# Side-chain substitutions in a minibinder directed at ChpT

The target is the histidine phosphotransferase ChpT from Hyphobacterium sp.: MTDTSPANMAPEQLAALLCARLCHDLVSPVSAMGMAFSVLDDEDADSMREDAIELVRENARQAEAKLAFARIAFGAAGSAPGMMETGELKSLAENYFSTLRPDLVWKVTEPGLEKTAARLLLNLCMAAGSAAARGGTVTVEASDDGAGGTRMRLIAEGPRAELKPDFEAALNGQEPEDGFNGRSIQPYYAGLIARSAGGRVTANQGEDRVEFVSLIVPKASLAA

The starting design is an 84-residue minibinder: GVTPDLVEAPLETFIQRVAAMAKKTGDPKYKKLFDMSMDLLDNPNSPDYLSNVADIKKAVGEVDDEVVAFRFREFEKVVDEYNS

Predicted starting complex, target first:
């Protein structure tokens, strides 16, 4: 029997890698603004000044959207007990997807989700967005399962939408061939949230399509 | 070649403009450029990374958008700095 048990990552390693992921997500918009200021300081690039100003505006917006999203997806606020309004989650997801190439199709009809479920849903949004890196759509569904748990389904569709082996391994809690890094830590964290809530994330690769499915149980059942 | 996150940022900025031009114009040269550039982004550790950058440079020379050309040059400067 092969050993497929999830890796038992040390808390300090998880924290460092999640920080690395957050830094990675912010490097792009911050560096783009730096490039734009280099253009604005260069007299020989006057024809590019309007592009530079628009680049600053757009990348400041992207940084803001990514930070707001990460506060719930990775931050301490998402670990406290309570409910989140799904209208708030929709706004976070819409703003986050405005920084990505795939379009968001939001089909969550529940008015609220427990914070662990909300946190997992946003992490699955990140995963599905990564799967459709070249554009297309990400469709998001989440609902009460009728027994106090939460069922989630996300479908990434688009040209060359794929579940890369390192990403799939990390989602299942397995160390990728070259070890964990800032990119692979995100699917690992999604899987960890699901497992800690009594469930798991299942991902299925189709032709130009990746489906993510999760069921998590209510915290009251776990505590009892 | 392994490229650091700082090389990836200007590549993303370049790709963003290429994607916008492909959508706006429908010109297959921009779609080809987008696909080549996404392949580069997807394979940061390719031993062919620098030769793939050179191929993209040739494709940039075949399009006439000043912003595409400028953003590629900014990306190329960063590649040269981290791989020299």
């Amino acid at each position: 029997m092969t050993d497929t048990s999830p890796a038992n990552m040390a808390p300090e390693q998880l924290a460092a890698l999640l920080c690395a992921r957050l830094c990675h997500d912010l490097v792009s918009p911050v560096s783009a603004m730096g490039m734009a200021f280099s253009v604005l300081d260069d007299e020989d690039a006057d024809s590019m000044r309007e592009d530079a100003i628009e680049l600053v505006r757009e990348n400041a917006r992207q940084a803001e959207a990514k930070l707001a999203f990460a506060r719930i997806a990775f931050g301490a606020a998402g670990s406290a007990p309570g409910m989140m309004e799904t209208g708030e989650l929709k706004s976070l997801a819409e703003n986050y997807f405005s920084t990505l190439r795939p379009d968001l199709v939001w089909k969550v009809t529940e008015p609220g989700l427990e914070k662990t479920a909300a946190r997992l849903l946003l992490n699955l949004c990140m995963a599905a967005g990564s799967a459709a890196a070249r554009g297309g759509t990400v469709t998001v569904e989440a609902s009460d399962d009728g027994a106090g748990g939460t069922r989630m389904r996300l479908i990434a569709e688009g040209p060359r939408a794929e579940l890369k082996p390192d990403f799939e391994a990390a989602l299942n809690g397995q160390e990728p061939e070259d070890g964990f890094n800032g990119r692979s830590i995100q699917p690992y964290y999604a899987g960890l949230i699901a497992r800690s809530a009594g469930g798991r994330v299942t991902a299925n690769q189709g032709e130009d399509r990746v489906e993510f499915v999760s069921l998590i149980v209510p915290k009251a059942s776990l505590a009892a | 070649g392994v490229t650091p996150d700082l090389v990836e940022a200007p590549l993303e900025t370049f790709i963003q403009r290429v994607a916008a031009m492909a959508k706006k114009t429908g010109d297959p040269k921009y779609k080809k450029l987008f696909d080549m550039s996404m392949d580069l982004l997807d394979n940061p550790n390719s031993p062919d990374y620098l030769s793939n950058v050179a191929d993209i440079k040739k494709a940039v020379g075949e399009v006439d958008d000043e912003v595409v050309a400028f953003r590629f040059r900014e990306f190329e400067k960063v590649v040269d700095e981290y791989n020299s």

Binder helix 1 lies against target H24, V27, M35 and L55 and forms salt bridges to R101 and R183. Helix 2 meets the target's loop residues R101, A133, R134, R160 and K164, while helix 4 covers its M35, V39, M48 and D51.

All structures and outcomes are computed rather than measured, each effect coming from a comparison of predicted interfaces. Every variant carries a binder substitution and is judged against the reference, the best design up to that point.

1. The V67P variant shows greatly improved predicted binding. In helix 4, proline touches target M48 and D51, as valine did. Elsewhere, binder T13, Q16 and R71 gain contacts with target A32, Q62 and L55, respectively, while binder M38 loses target A133 and binder D42 loses target K164. The ring restricts the backbone and may thereby seat the binder more favorably. This variant becomes the reference.

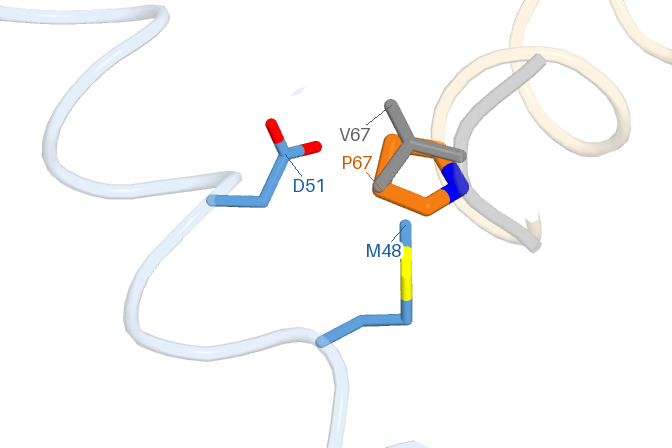
V67P beside target M48 and D51, with the old side chain gray, the new one orange and target residues blue. Each close-up shows one of several predicted models, with close polar atoms joined by dashes; the description keeps to bonds found in a majority of the models.

2. For T13I, the prediction is no appreciable difference. Threonine in helix 1 rests against target A32 and M35; isoleucine keeps both and adds S31. The position apparently accepts either branched side chain, and T13 stays.

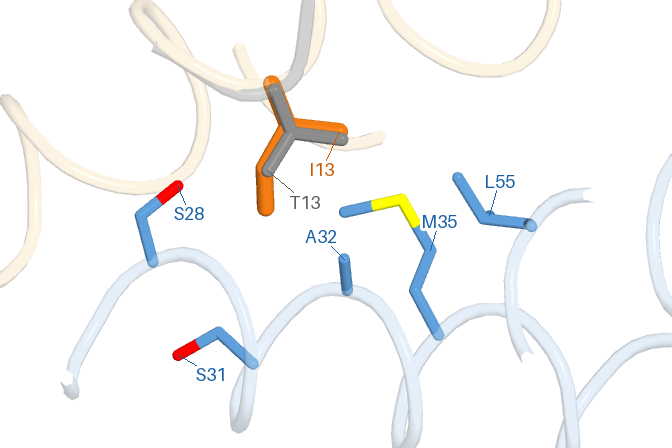
T13I with target S28, S31, A32, M35 and L55.

3. The D35S variant is modelled to associate far less readily than the reference. Both side chains, in helix 2, only graze target R134, so the contacts do not explain the loss. A negative charge near that arginine may help at a distance.

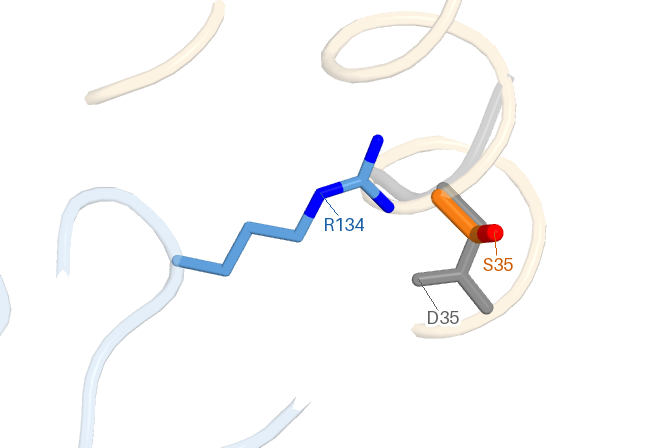
D35S near target R134.

4. Introducing M38H is expected to lower binding. Methionine in helix 2 lies along target R101 and R134. Histidine keeps R101 and hydrogen-bonds to the target's T99 backbone, but loses R134, and the binder shifts. New hydrogen bonds form from helix 1, yet the salt bridges from binder E8 and E12 to target R183 and R101 break. A flexible, nonpolar chain probably suits the arginine stems better.

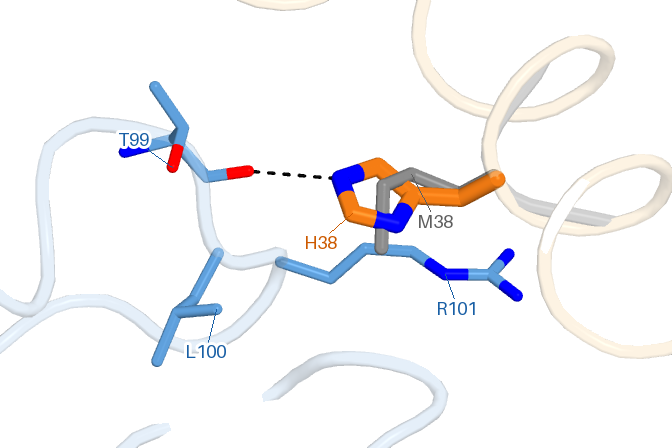
M38H with target T99, L100 and R101, the old binder laid onto the new pose.

5. Relative to the reference, K23E seems to disfavor the modelled complex. Lysine in helix 1 brushes target D103, whereas glutamate makes no lasting contact. Although a few contacts are gained elsewhere, binder M38 loses target R101. Giving up a positive charge near the aspartate is a plausible cost.

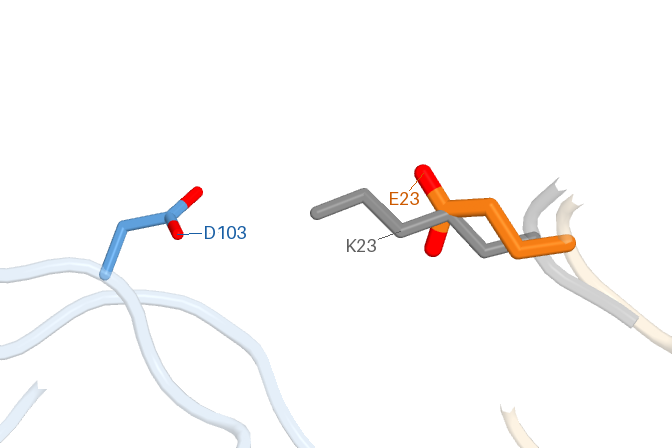
K23E near target D103.

6. By computation, A9T looks like a large step down. Both residues sit in helix 1 against target V27 and S28, but with threonine, binder E12 loses its salt bridge to target R101 and binder T13 leaves target A32. The branched side chain may be too bulky for this close approach.

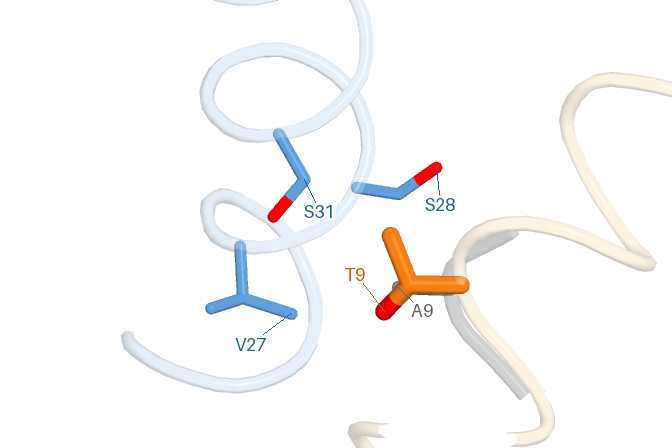
A9T with target V27, S28 and S31.

7. The R17H variant shows essentially unchanged predicted binding. Either residue makes only marginal contact from helix 1 to target D51, which suggests that the arginine contributes little. R17 stays.

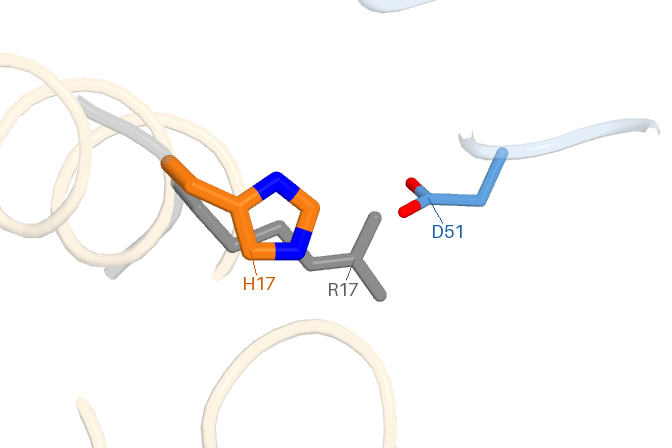
R17H near target D51.

8. For D42L, the prediction is much weaker binding. Aspartate in helix 2 forms a salt bridge with target R134, which leucine cannot do. The variant cannot be placed reliably on the target, so the importance of that charge pair is an inference.

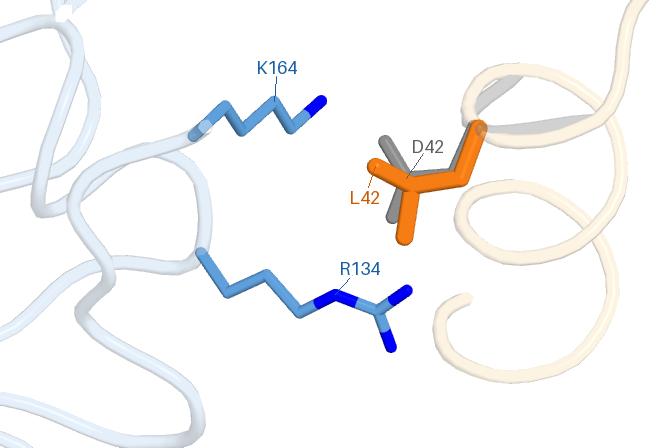
D42L with target R134 and K164, the variant laid onto the earlier design's pose.

9. The M38E variant is modelled to associate far less readily. Glutamate trades methionine's packing against target R101 and R134 for a salt bridge to R101. Binder E12 loses its own bridge to that arginine, and binder R71 loses its bridge to target D51. As with histidine, a new polar contact seems a poor exchange for the nonpolar chain.

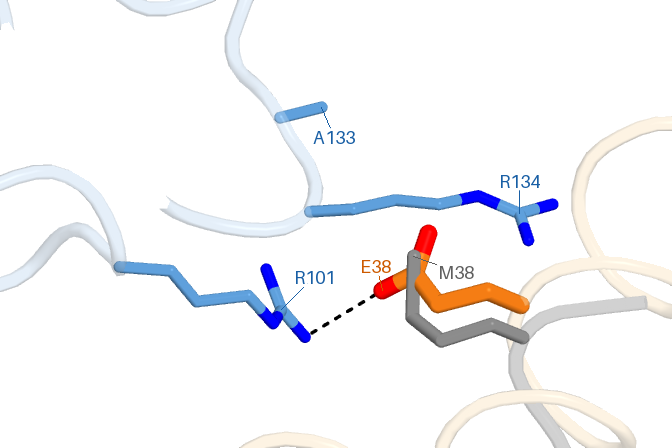
M38E with target R101, A133 and R134.

10. Introducing Q16V is expected to lower binding sharply. Glutamine reaches from helix 1 to hydrogen-bond with target Q62. Valine is shorter and has no amide, a likely cause of the loss, although no dependable placement emerges to confirm it.

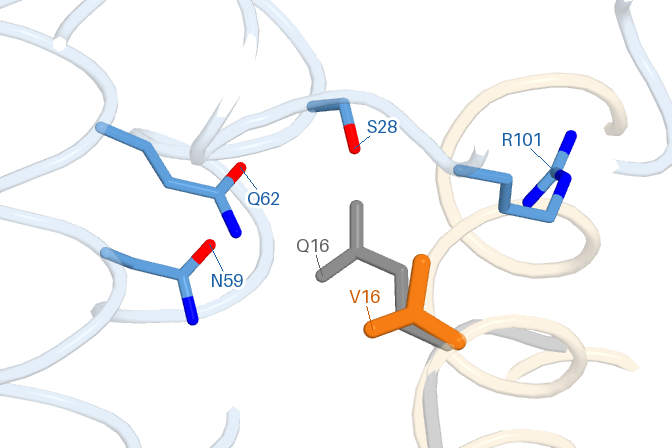
Q16V with target S28, N59, Q62 and R101, the variant laid onto the earlier design's pose.

11. Relative to the reference, K23H seems strongly to disfavor the modelled complex, whose arrangement becomes uncertain. Mostly neutral histidine, like glutamate, removes the positive charge near target D103. So slight an original contact, however, does not explain the size of the effect.

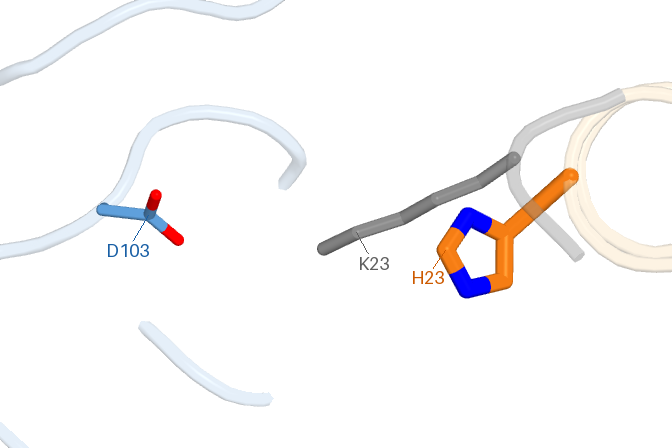
K23H near target D103.

12. By computation, E8R looks like a major downgrade. Glutamate in helix 1 pairs with target R183. Arginine would probably repel that partner, though the variant's position on the target is unresolved.

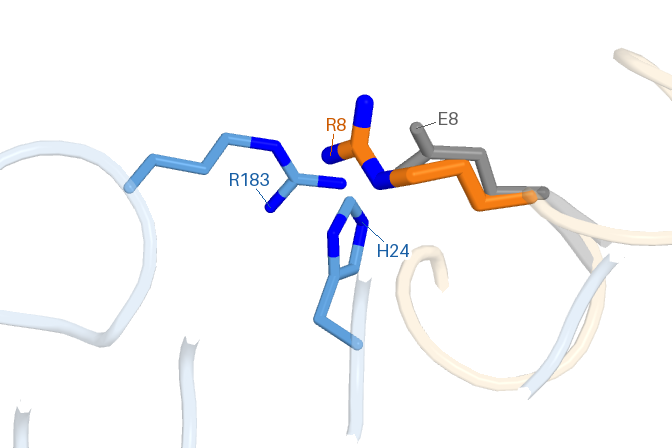
E8R with target H24 and R183, the variant laid onto the earlier design's pose.

13. The R71K variant shows greatly reduced predicted binding. Arginine in helix 4 forms a salt bridge with target D51 and leans on L55. Lysine loses the bridge and only skims L55, and the hydrogen bond from binder Q16 to target Q62 also disappears. Charge alone appears insufficient without arginine's reach and broad guanidinium group.

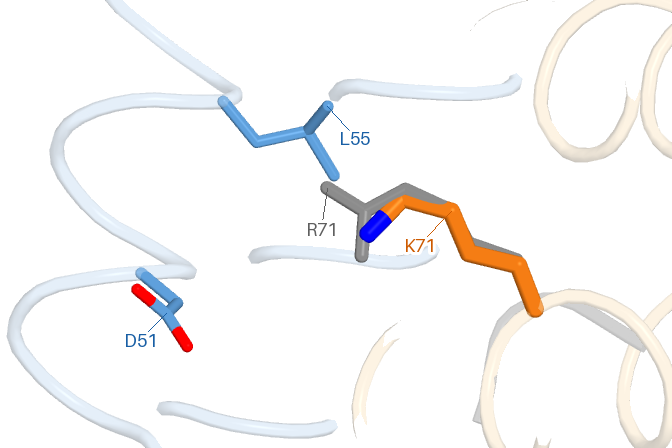
R71K with target D51 and L55.

14. For P67D, the prediction is far weaker binding. Proline contacts target M48 and D51; aspartate keeps M48 but brings a like charge close to D51. Binder E66 gains a hydrogen bond to target S47, while binder R71 and Q16 lose their bonds to target D51 and Q62. Repulsion and the loss of the rigid ring may both contribute.

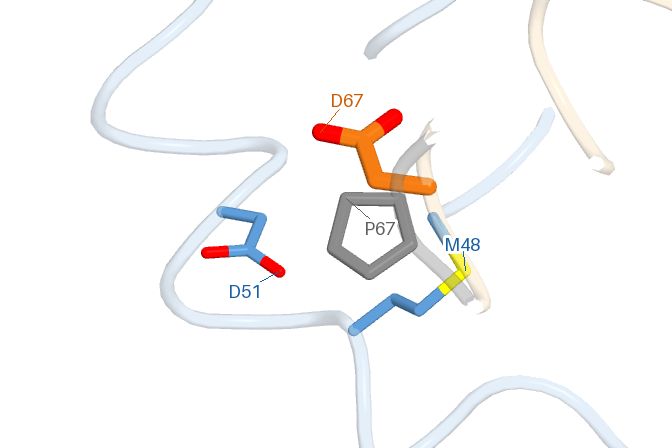
P67D with target M48 and D51.

15. The P10Y variant is modelled to associate more readily than the reference. Proline in helix 1 scarcely reaches target M35, whereas tyrosine lies against both S31 and M35. Binder M38 also regains target A133. The aromatic ring probably covers surface that proline left open. This variant, which retains V67P, becomes the reference.

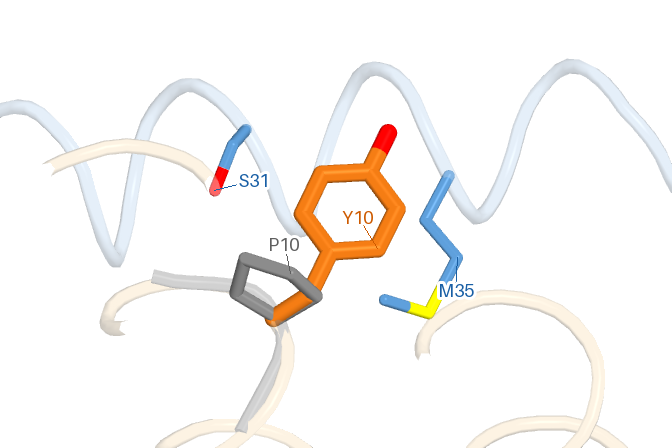
P10Y with target S31 and M35.

16. Introducing T13I into the new reference is expected to leave binding about the same. Isoleucine again adds target S31 to threonine's contacts with A32 and M35, and binder D42 recovers its bridge to target K164. These additions bring no clear benefit, so T13 stays.

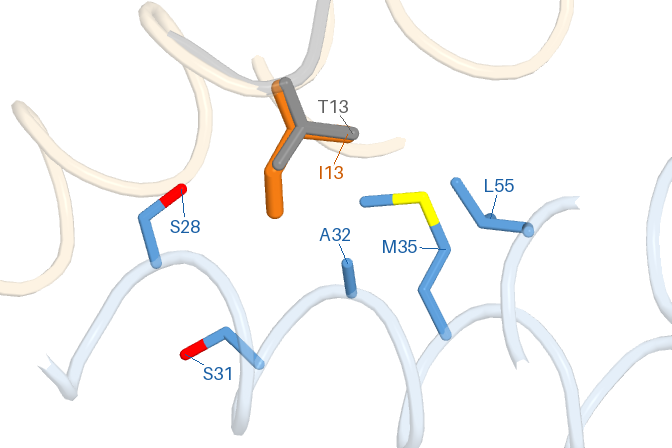
T13I with target S28, S31, A32, M35 and L55.

17. Relative to the reference, I15Y seems strongly to disfavor the modelled complex. Isoleucine in helix 1 hardly meets target R101, while tyrosine hydrogen-bonds to it. Binder D5, E12 and R17 gain polar contacts, but E12 loses its bridge to target R101, E8 its hydrogen bond to target H24, and T13 its contact with target A32. The large ring may disturb a better existing arrangement.

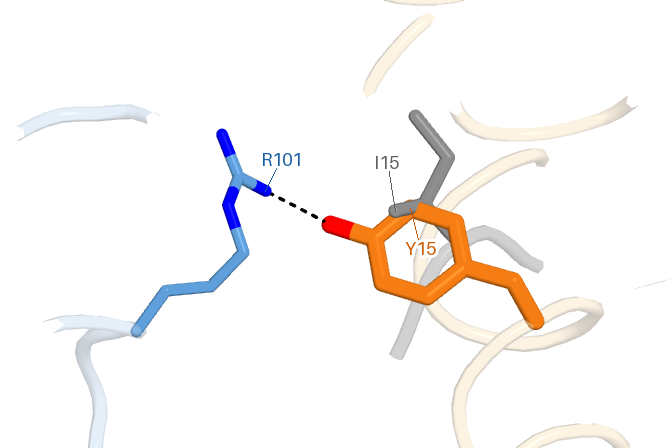
I15Y beside target R101.

The best design overall is P10Y+V67P, with a confidently modelled interface and far better predicted binding than the start: GVTPDLVEAYLETFIQRVAAMAKKTGDPKYKKLFDMSMDLLDNPNSPDYLSNVADIKKAVGEVDDEPVAFRFREFEKVVDEYNS

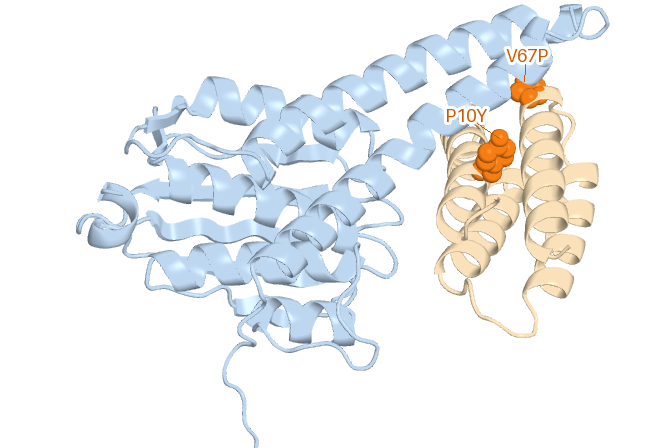
The final complex, with the target pale blue, the binder pale orange and the side chains at P10Y and V67P as orange spheres.

Against the target's helices, the predictions favor close, largely nonpolar packing: small alanine at binder position 9 beside V27 and S28, tyrosine at 10 over S31 and M35, and threonine or isoleucine at 13. Proline is preferred at 67, beside M48 and D51, while binder F70 and E74, both untested, also cover target M35.

Around this surface, the predictions favor specific polar partners. Binder E8, E12 and D42 pair with target R183, R101 and R134, respectively, and D39 with R134 and R160. Binder Q16 meets target Q62, and R71 meets D51. Methionine at 38 suits the arginine stems, and D35 and K23 are best retained despite their sparse contacts.

The changes to avoid are added bulk at 9 or 15, polar replacements at 38, lysine at 71, and like charges facing target D51 or R183. Above all, the predictions discourage new contacts that come at the expense of established ones, particularly the salt bridge from binder E12 to target R101.